Client: Which surface of the target does this nanobody cover? The target is transcription initiation factor IIF subunit alpha, from Mesangiospermae, possibly just one domain of it.

Target sequence: MPPRGTQSSSRPGSTSGTPSSRAGSTSAAGPVTEEEIRAVLLQNAPVTTQDLVAKFKARLKSPEDKNAFAAILRRISKIQKTNGPNYVVLRDK

Starting nanobody: EVQLVESGGGLVQAGGSLRLFCAASGFTLGNSAVAWLRQAPGKRREWVALISPEGDINYADSVKDRFTISRDNAKNTVSLQMNSLKPEDTAIYFCARGLPGGKSLWGQGTQVTVSS

Folding the sequences together gives this model.
Amino acid sequence: MPPRGTQSSSRPGSTSGTPSSRAGSTSAAGPVTEEEIRAVLLQNAPVTTQDLVAKFKARLKSPEDKNAFAAILRRISKIQKTNGPNYVVLRDK
Amino acid sequence: EVQLVESGGGLVQAGGSLRLFCAASGFTLGNSAVAWLRQAPGKRREWVALISPEGDINYADSVKDRFTISRDNAKNTVSLQMNSLKPEDTAIYFCARGLPGGKSLWGQGTQVTVSS
């Protein structure tokens, strides 16, 4: 019977020593959400702006997606400027 | 075995002071970017302070002027001096070191309890 066209696997990549993490569905994921950004910034600290963007790069292809991402960051985080890379930290509430 | 170990936590009266230490074991901390974060019971973890590789320092507004982060490369540590402590500072305090690719190495935490 017909398969359902393109199959998006949602299995998360574990990485407890296996080299292959076939999270092909990451490129099919929708717009980056506020909750996803918060999770990264709480689980990975301190994070540079470059590394944060790189983590979501596959989902930031269009100017609209980039603008939406930036708007979320301005609302929930601030940039700590340094003489080297800039860092992103969550705002106090 | 590569790890960060926090120490210096404990019970203190409001208005008191504590100094926390974040010691690197199995590697040299050097000029790594290091942050302190804290998590109170039933609350989300929140950022407290950051020291960058270049020595730039930033604080959360809630601790600004009361807490001081510093680095001692000779002792392979980063510390957090906490003055004028308040009951709302009660939390488990974690240090974290930034790693390439936006990853982090975390300590297991040290408890700070401020009684009124």
């Amino acid at each position: 019977m017909p398969p359902r066209g393109t199959q998006s696997s949602s299995r998360p990549g574990s990485t407890s020593g296996t080299p292959s993490s076939r999270a092909g569905s990451t490129s099919a994921a929708g717009p980056v959400t506020e909750e996803e950004i918060r999770a990264v910034l709480l689980q990975n600290a301190p994070v540079t702006t470059q590394d944060l963007v790189a983590k979501f790069k596959a989902r930031l292809k269009s100017p609209e997606d980039k603008n939406a991402f930036a708007a979320i960051l301005r609302r929930i985080s601030k940039i700590q400027k340094t003489n080297g890379p800039n860092y992103v930290v969550l705002r106090d509430k | 075995e590569v790890q960060l170990v926090e120490s210096g936590g404990g019970l203190v009266q409001a208005g008191g002071s504590l100094r926390l230490f974040c010691a690197a074991s199995g590697f040299t901390l050097g000029n790594s970017a290091v942050a302190w974060l804290r998590q109170a019971p039933g609350k989300r973890r929140e950022w407290v302070a950051l020291i960058s590789p270049e020595g730039d320092i930033n604080y959360a507004d809630s601790v600004k002027d009361r807490f001081t982060i510093s680095r001692d490369n000779a002792k392979n540590t980063v510390s957090l001096q906490m003055n004028s402590l308040k009951p709302e500072d009660t939390a488990i305090y974690f240090c974290a070191r930034g790693l390439p690719g936006g990853k982090s190495l975390w300590g297991q935490g040290t408890q700070v309890t401020v009684s009124s």

Consultant: It covers two neighboring patches. One runs from the helix bearing target Q43 through a loop with N44, A45 and P46 to helical D51. The other comprises strands carrying K78, Q80, Y87 and V89, with T82, N83 and D92 in adjoining loops. Numbering is sequential along each chain, with no antibody scheme. All structures and outcomes here are computed predictions about the interface, not measurements. Each variant is compared with the reference, the best design so far.

Client: What does the swap G98K do, in the binder's CDR3?

Consultant: The glycine only grazes target A45 and P46. Lysine brings a predicted gain and is carried forward. It rests against P46 and hydrogen bonds to the target backbone at N44 and P46, so its length probably lets it reach polar groups that glycine leaves unused.

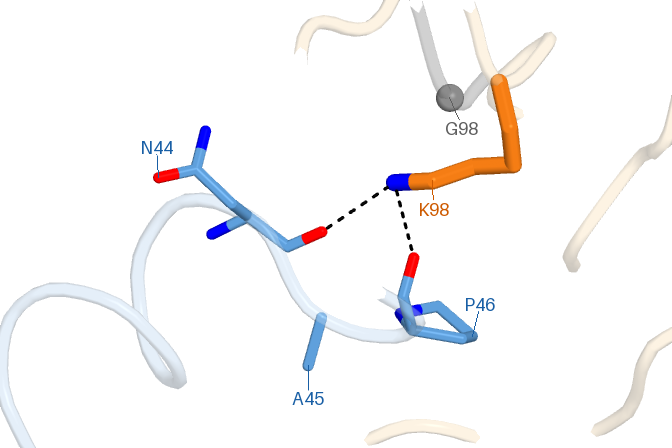
G98K beside target N44, A45 and P46, with the old side chain gray, the new one orange and target residues blue. Each close-up shows one of several predicted models, with close polar atoms joined by dashes; the text follows the consensus of the predictions, so the two can differ.

Client: How about L29S, S52T and Y59R together?

Consultant: Binder L29, in CDR1, has no lasting contact. In CDR2, S52 lies against target T82 and Y59 brushes Q80. Predicted binding is stronger, and all three swaps enter the reference. The pose shifts: T52 meets both Q80 and T82, R59 skims K78, and S29 stays clear. Threonine's extra methyl may improve the fit, but this variant cannot apportion credit.

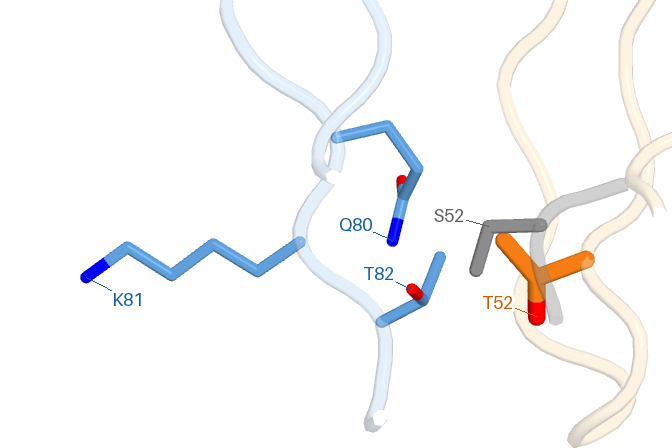
S52T near target Q80, K81 and T82, with the old binder laid onto the new pose.

Client: And L50G in CDR2?

Consultant: Binder L50 nestles against target Q80, Y87 and V89. The swap gives a large predicted loss. Glycine keeps none of those contacts, and probably leaves a hollow where leucine covered a largely nonpolar surface.

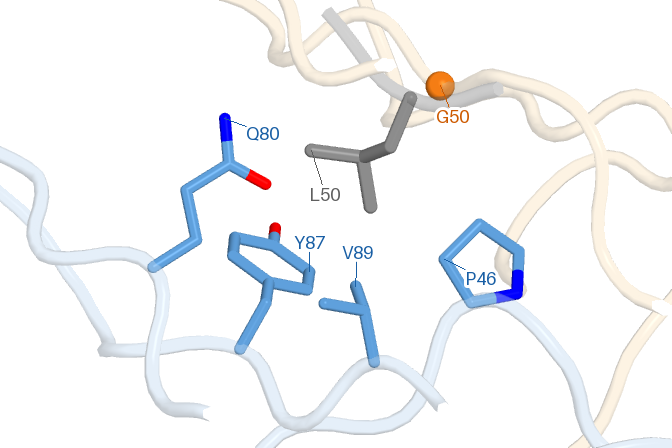
L50G facing target P46, Q80, Y87 and V89.

Client: What if T52S restores the binder's original serine?

Consultant: The threonine touches target Q80 and T82. Going back is predicted to diminish binding. Serine only just reaches T82, and binder L50 loses Q80. Both residues have a hydroxyl, so the methyl seems to be what matters.

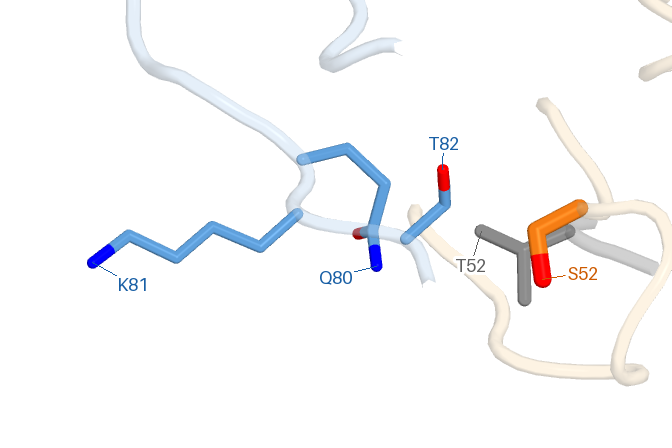
T52S beside target Q80, K81 and T82.

Client: What happens with L50F?

Consultant: This again replaces the leucine against target Q80, Y87 and V89. Predicted binding is weaker. Phenylalanine touches the same residues, so the contacts don't explain it; the flat ring may simply fit less comfortably than a branched chain.

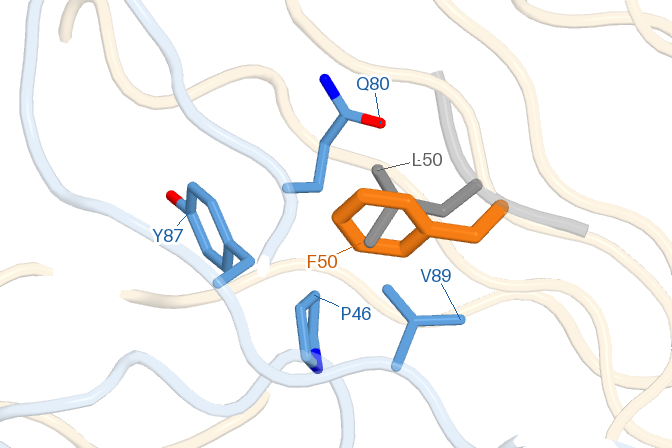
L50F among target P46, Q80, Y87 and V89.

Client: And R97Y in CDR3?

Consultant: Binder R97 has only glancing contact with target P46. The prediction is essentially unchanged, so arginine stays. Tyrosine is just as peripheral, suggesting that neither side chain contributes much.

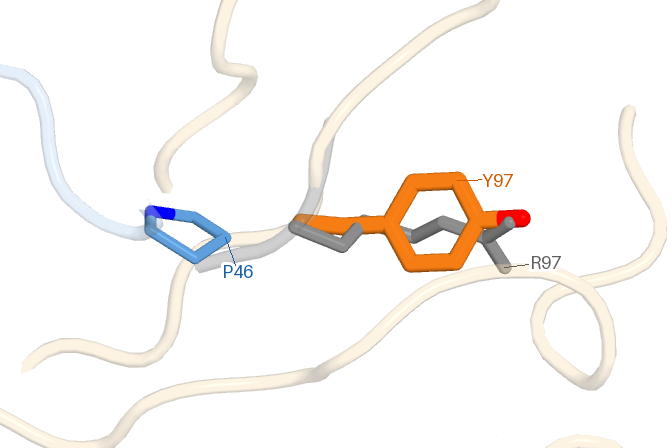
R97Y near target P46.

Client: What about its neighbor, with A96F?

Consultant: Binder A96 sits at the margin of target A45 and P46. Here the predicted loss is large. The variant has no reliable placement on the target, so there are no new contacts to interpret. There may be too little room for a ring, whether against the target or within the nanobody.

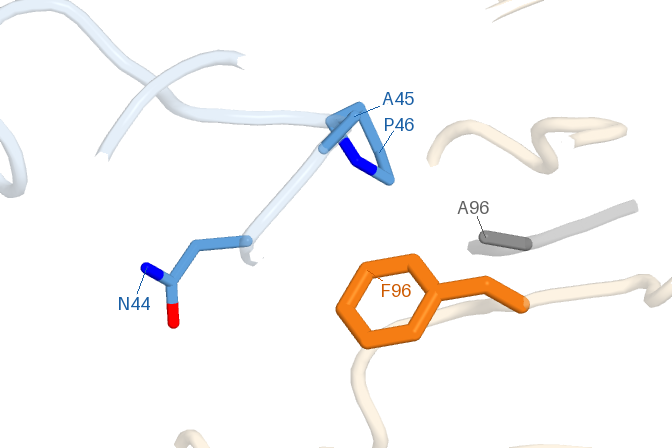
A96F by target N44, A45 and P46.

Client: How does P53F fare in CDR2?

Consultant: In this reference, binder P53 has no persistent target contact. Phenylalanine is predicted to diminish binding. It finds no partner either, leaving the result unexplained by contacts, though proline's rigidity might help shape the loop.

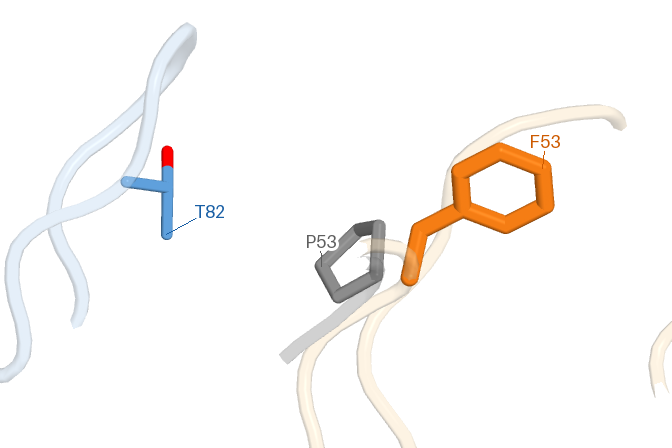
P53F near target T82.

Client: Suppose we combine A33L, L50Y, D56A and R59N.

Consultant: Binder A33, in CDR1, touches target Y87, and L50 meets Q80, Y87 and V89. D56 skims Q80 and K81, while R59 skims K78. Predicted binding is about level, and the reference stands. L33 adds P46; Y50 hydrogen bonds to Q80 and keeps V89 but loses Y87. A56 remains marginal and N59 is out of contact. Binder N58 also loses its hydrogen bonds to target K78 and Q80, so benefits and costs may cancel.

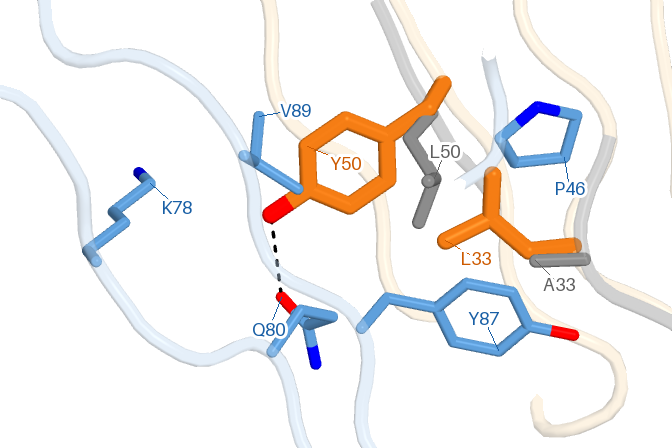
L50Y and A33L with target P46, K78, Q80, Y87 and V89.

Client: What does E54G do in CDR2?

Consultant: Binder E54 leans on target T82 and hydrogen bonds to the backbone of N83. Its replacement is predicted to boost binding, and glycine joins the reference. G54 has no steady contact itself, but binder T52 trades target Q80 for Y87, D56 settles against Q80, and K98 reaches T48. Glycine's flexibility may let the loop seat better, outweighing the lost bond.

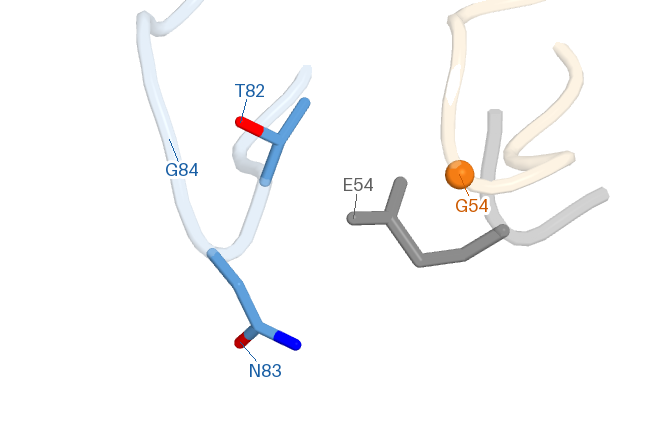
E54G beside target T82, N83 and G84.

Client: And L50F with A96S and G102Y?

Consultant: Binder L50 now touches target P46 as well as Q80, Y87 and V89. In CDR3, A96 grazes A45 and P46, and G102 grazes N44 and D51. Predicted binding is much weaker. S96 hydrogen bonds to the backbone of A45, and Y102 meets D51 and K55 while its backbone bonds to N44, but F50 lacks the P46 contact. L50F was unfavorable alone and may contribute, though the other swaps cannot be cleared.

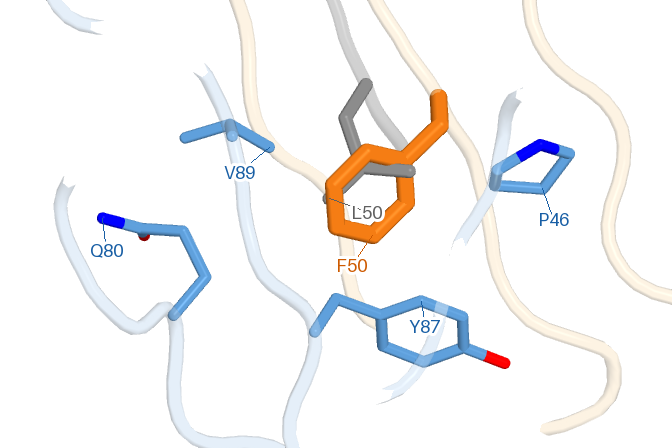
L50F against target P46, Q80, Y87 and V89.

Client: What about K103G in CDR3?

Consultant: Binder K103 makes no sustained contact. There is no appreciable predicted change, and lysine remains. Glycine is also clear of the target. Binder W106 loses its hydrogen bond to the backbone of target Q43, apparently at little cost.

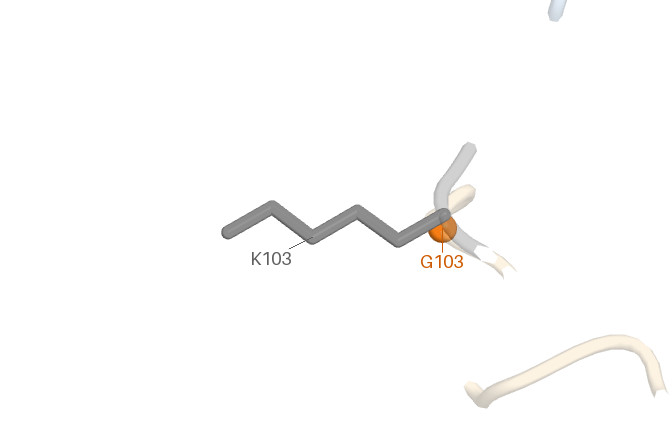
K103G, with no target residue close enough to be drawn.

Client: And V34T in CDR1?

Consultant: Binder V34 only brushes target P46. Predicted binding holds steady, so the swap is not adopted. Threonine brushes P46 too, and its similar shape probably makes it an easy substitute.

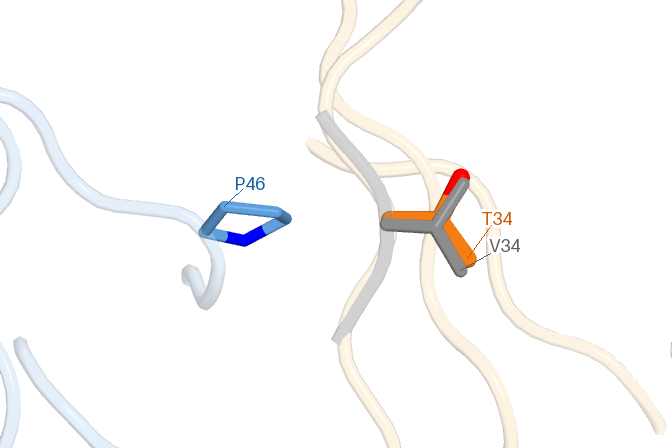
V34T near target P46.

Client: What if V34T comes with T28I, D56E and I57T?

Consultant: Binder T28 in CDR1 is out of contact, and V34 grazes target P46. In CDR2, D56 rests on Q80 and I57 just reaches it. The combination yields a predicted gain, and all four are kept. E56 spans Q80 and T82, I28 stays clear, and T34 and T57 remain marginal. Binder R59 gains a backbone hydrogen bond to target K78. Glutamate's extra reach is a plausible contributor, but no variant isolates it.

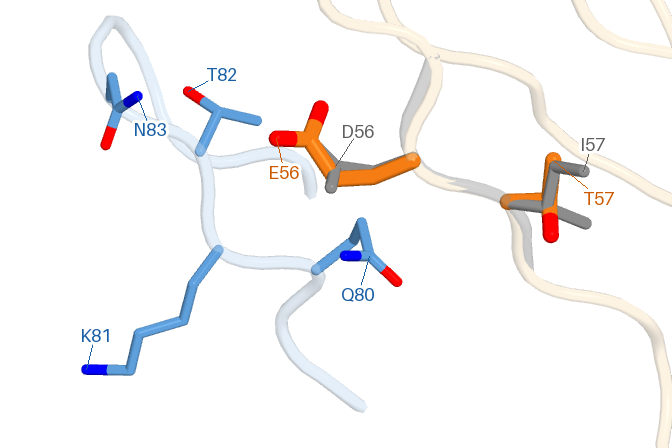
D56E and I57T alongside target Q80, K81, T82 and N83.

Client: How does N58L in CDR2 compare?

Consultant: Binder N58 hydrogen bonds to target K78 and Q80. Leucine is predicted to diminish binding sharply. It touches Q80 but can form neither bond, and binder L50 loses Q80 and V89. The amide probably both satisfies these polar partners and helps position its neighbors.

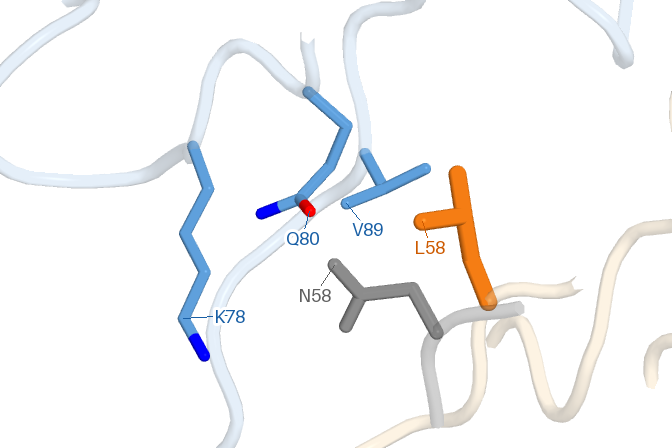
N58L facing target K78, Q80 and V89.

Client: What does T52S do in the present reference?

Consultant: Binder T52 now lies against target T82 and Y87. This time the predicted loss is large. Serine retains T82 but loses Y87, and binder E56 loses Q80. That again points to the methyl, which here seems to fill space beside the tyrosine ring.

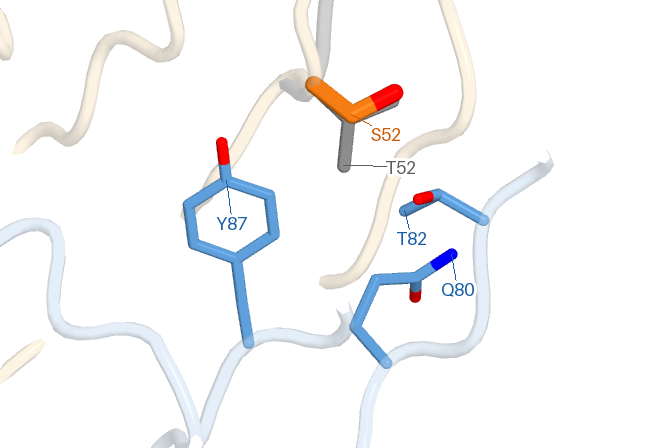
T52S next to target Q80, T82 and Y87.

Client: And P53R, E56H and N58T together?

Consultant: Binder P53 now contacts target Y87, E56 covers Q80 and T82, and N58 bonds to K78 and Q80. Predicted binding is far weaker. R53 has no stable contact, H56 merely skims Q80, K81 and T82, and T58 touches Q80 without either hydrogen bond. Losing those bonds echoes N58L, but any of these swaps could share the blame.

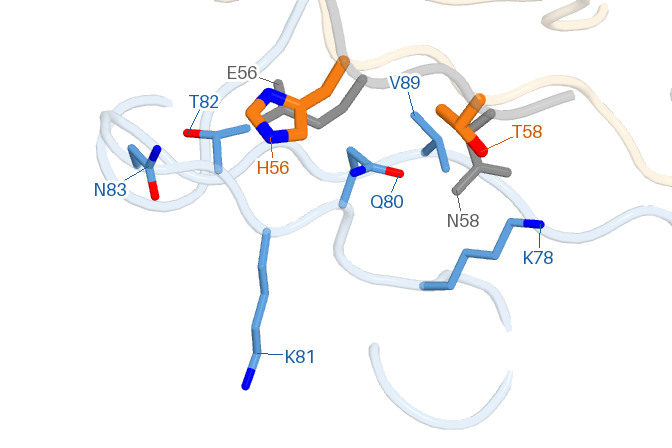
E56H and N58T with target K78, Q80, K81, T82, N83 and V89.

Client: What about A33K, P53T and T57A?

Consultant: Binder A33 sits against target P46 and Y87, P53 also meets Y87, and T57 grazes Q80. The result is a large predicted loss, with no dependable pose from which to read contacts. A charged lysine may suit that ring-lined spot poorly, or removing proline may loosen CDR2; their effects cannot be separated.

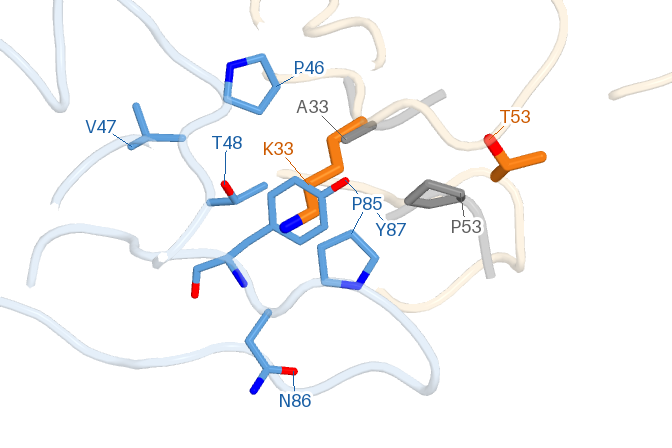
A33K and P53T near target P46, V47, T48, P85, N86 and Y87, with the variant laid onto the earlier design's pose.

Client: Which design comes out best overall?

Consultant: The one carrying T28I, L29S, V34T, S52T, E54G, D56E, I57T, Y59R and G98K. Its predicted binding is much stronger than the starting nanobody's, and its interface is modelled with confidence.

Final sequence: EVQLVESGGGLVQAGGSLRLFCAASGFISGNSATAWLRQAPGKRREWVALITPGGETNRADSVKDRFTISRDNAKNTVSLQMNSLKPEDTAIYFCARKLPGGKSLWGQGTQVTVSS

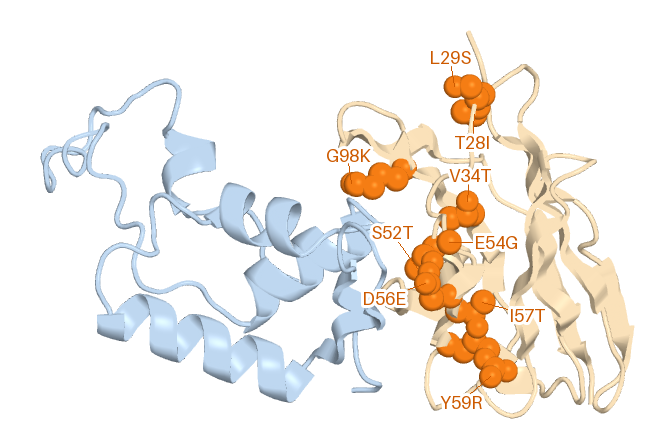
The whole final complex, with the target pale blue, the binder pale orange and side chains that differ from the start as orange spheres.

Client: So what does this target want from a binder?

Consultant: The predictions favor compact, largely nonpolar side chains over target P46, Y87 and V89, with polar partners around them. Binder L50 covers that center, flanked by A33, P53 and T52, whose methyl matters in both comparisons. Binder N58 supplies an amide for target K78 and Q80, with E56 lying across Q80 and T82, while glycine is preferred to glutamate at 54. On the other patch, the long, positive binder K98 bonds to the backbone of target P46 and forms a salt bridge with D51, and S104 bonds to the backbone of N44 and A45.

The framework also contributes, though no swap tests it. Binder L37 and W106 cover target A45, W47 meets V89 and L90, D61 pairs with K78, and S62 bonds to D92.

The predictions argue against glycine or phenylalanine at binder position 50, serine at 52, phenylalanine at 53 or 96, and giving up the amide at 58. Positions 34, 97 and 103 tolerate the swaps tried. Added contacts alone are a poor guide: what the predictions favor is a close fit at the center with hydrogen bonds preserved around it.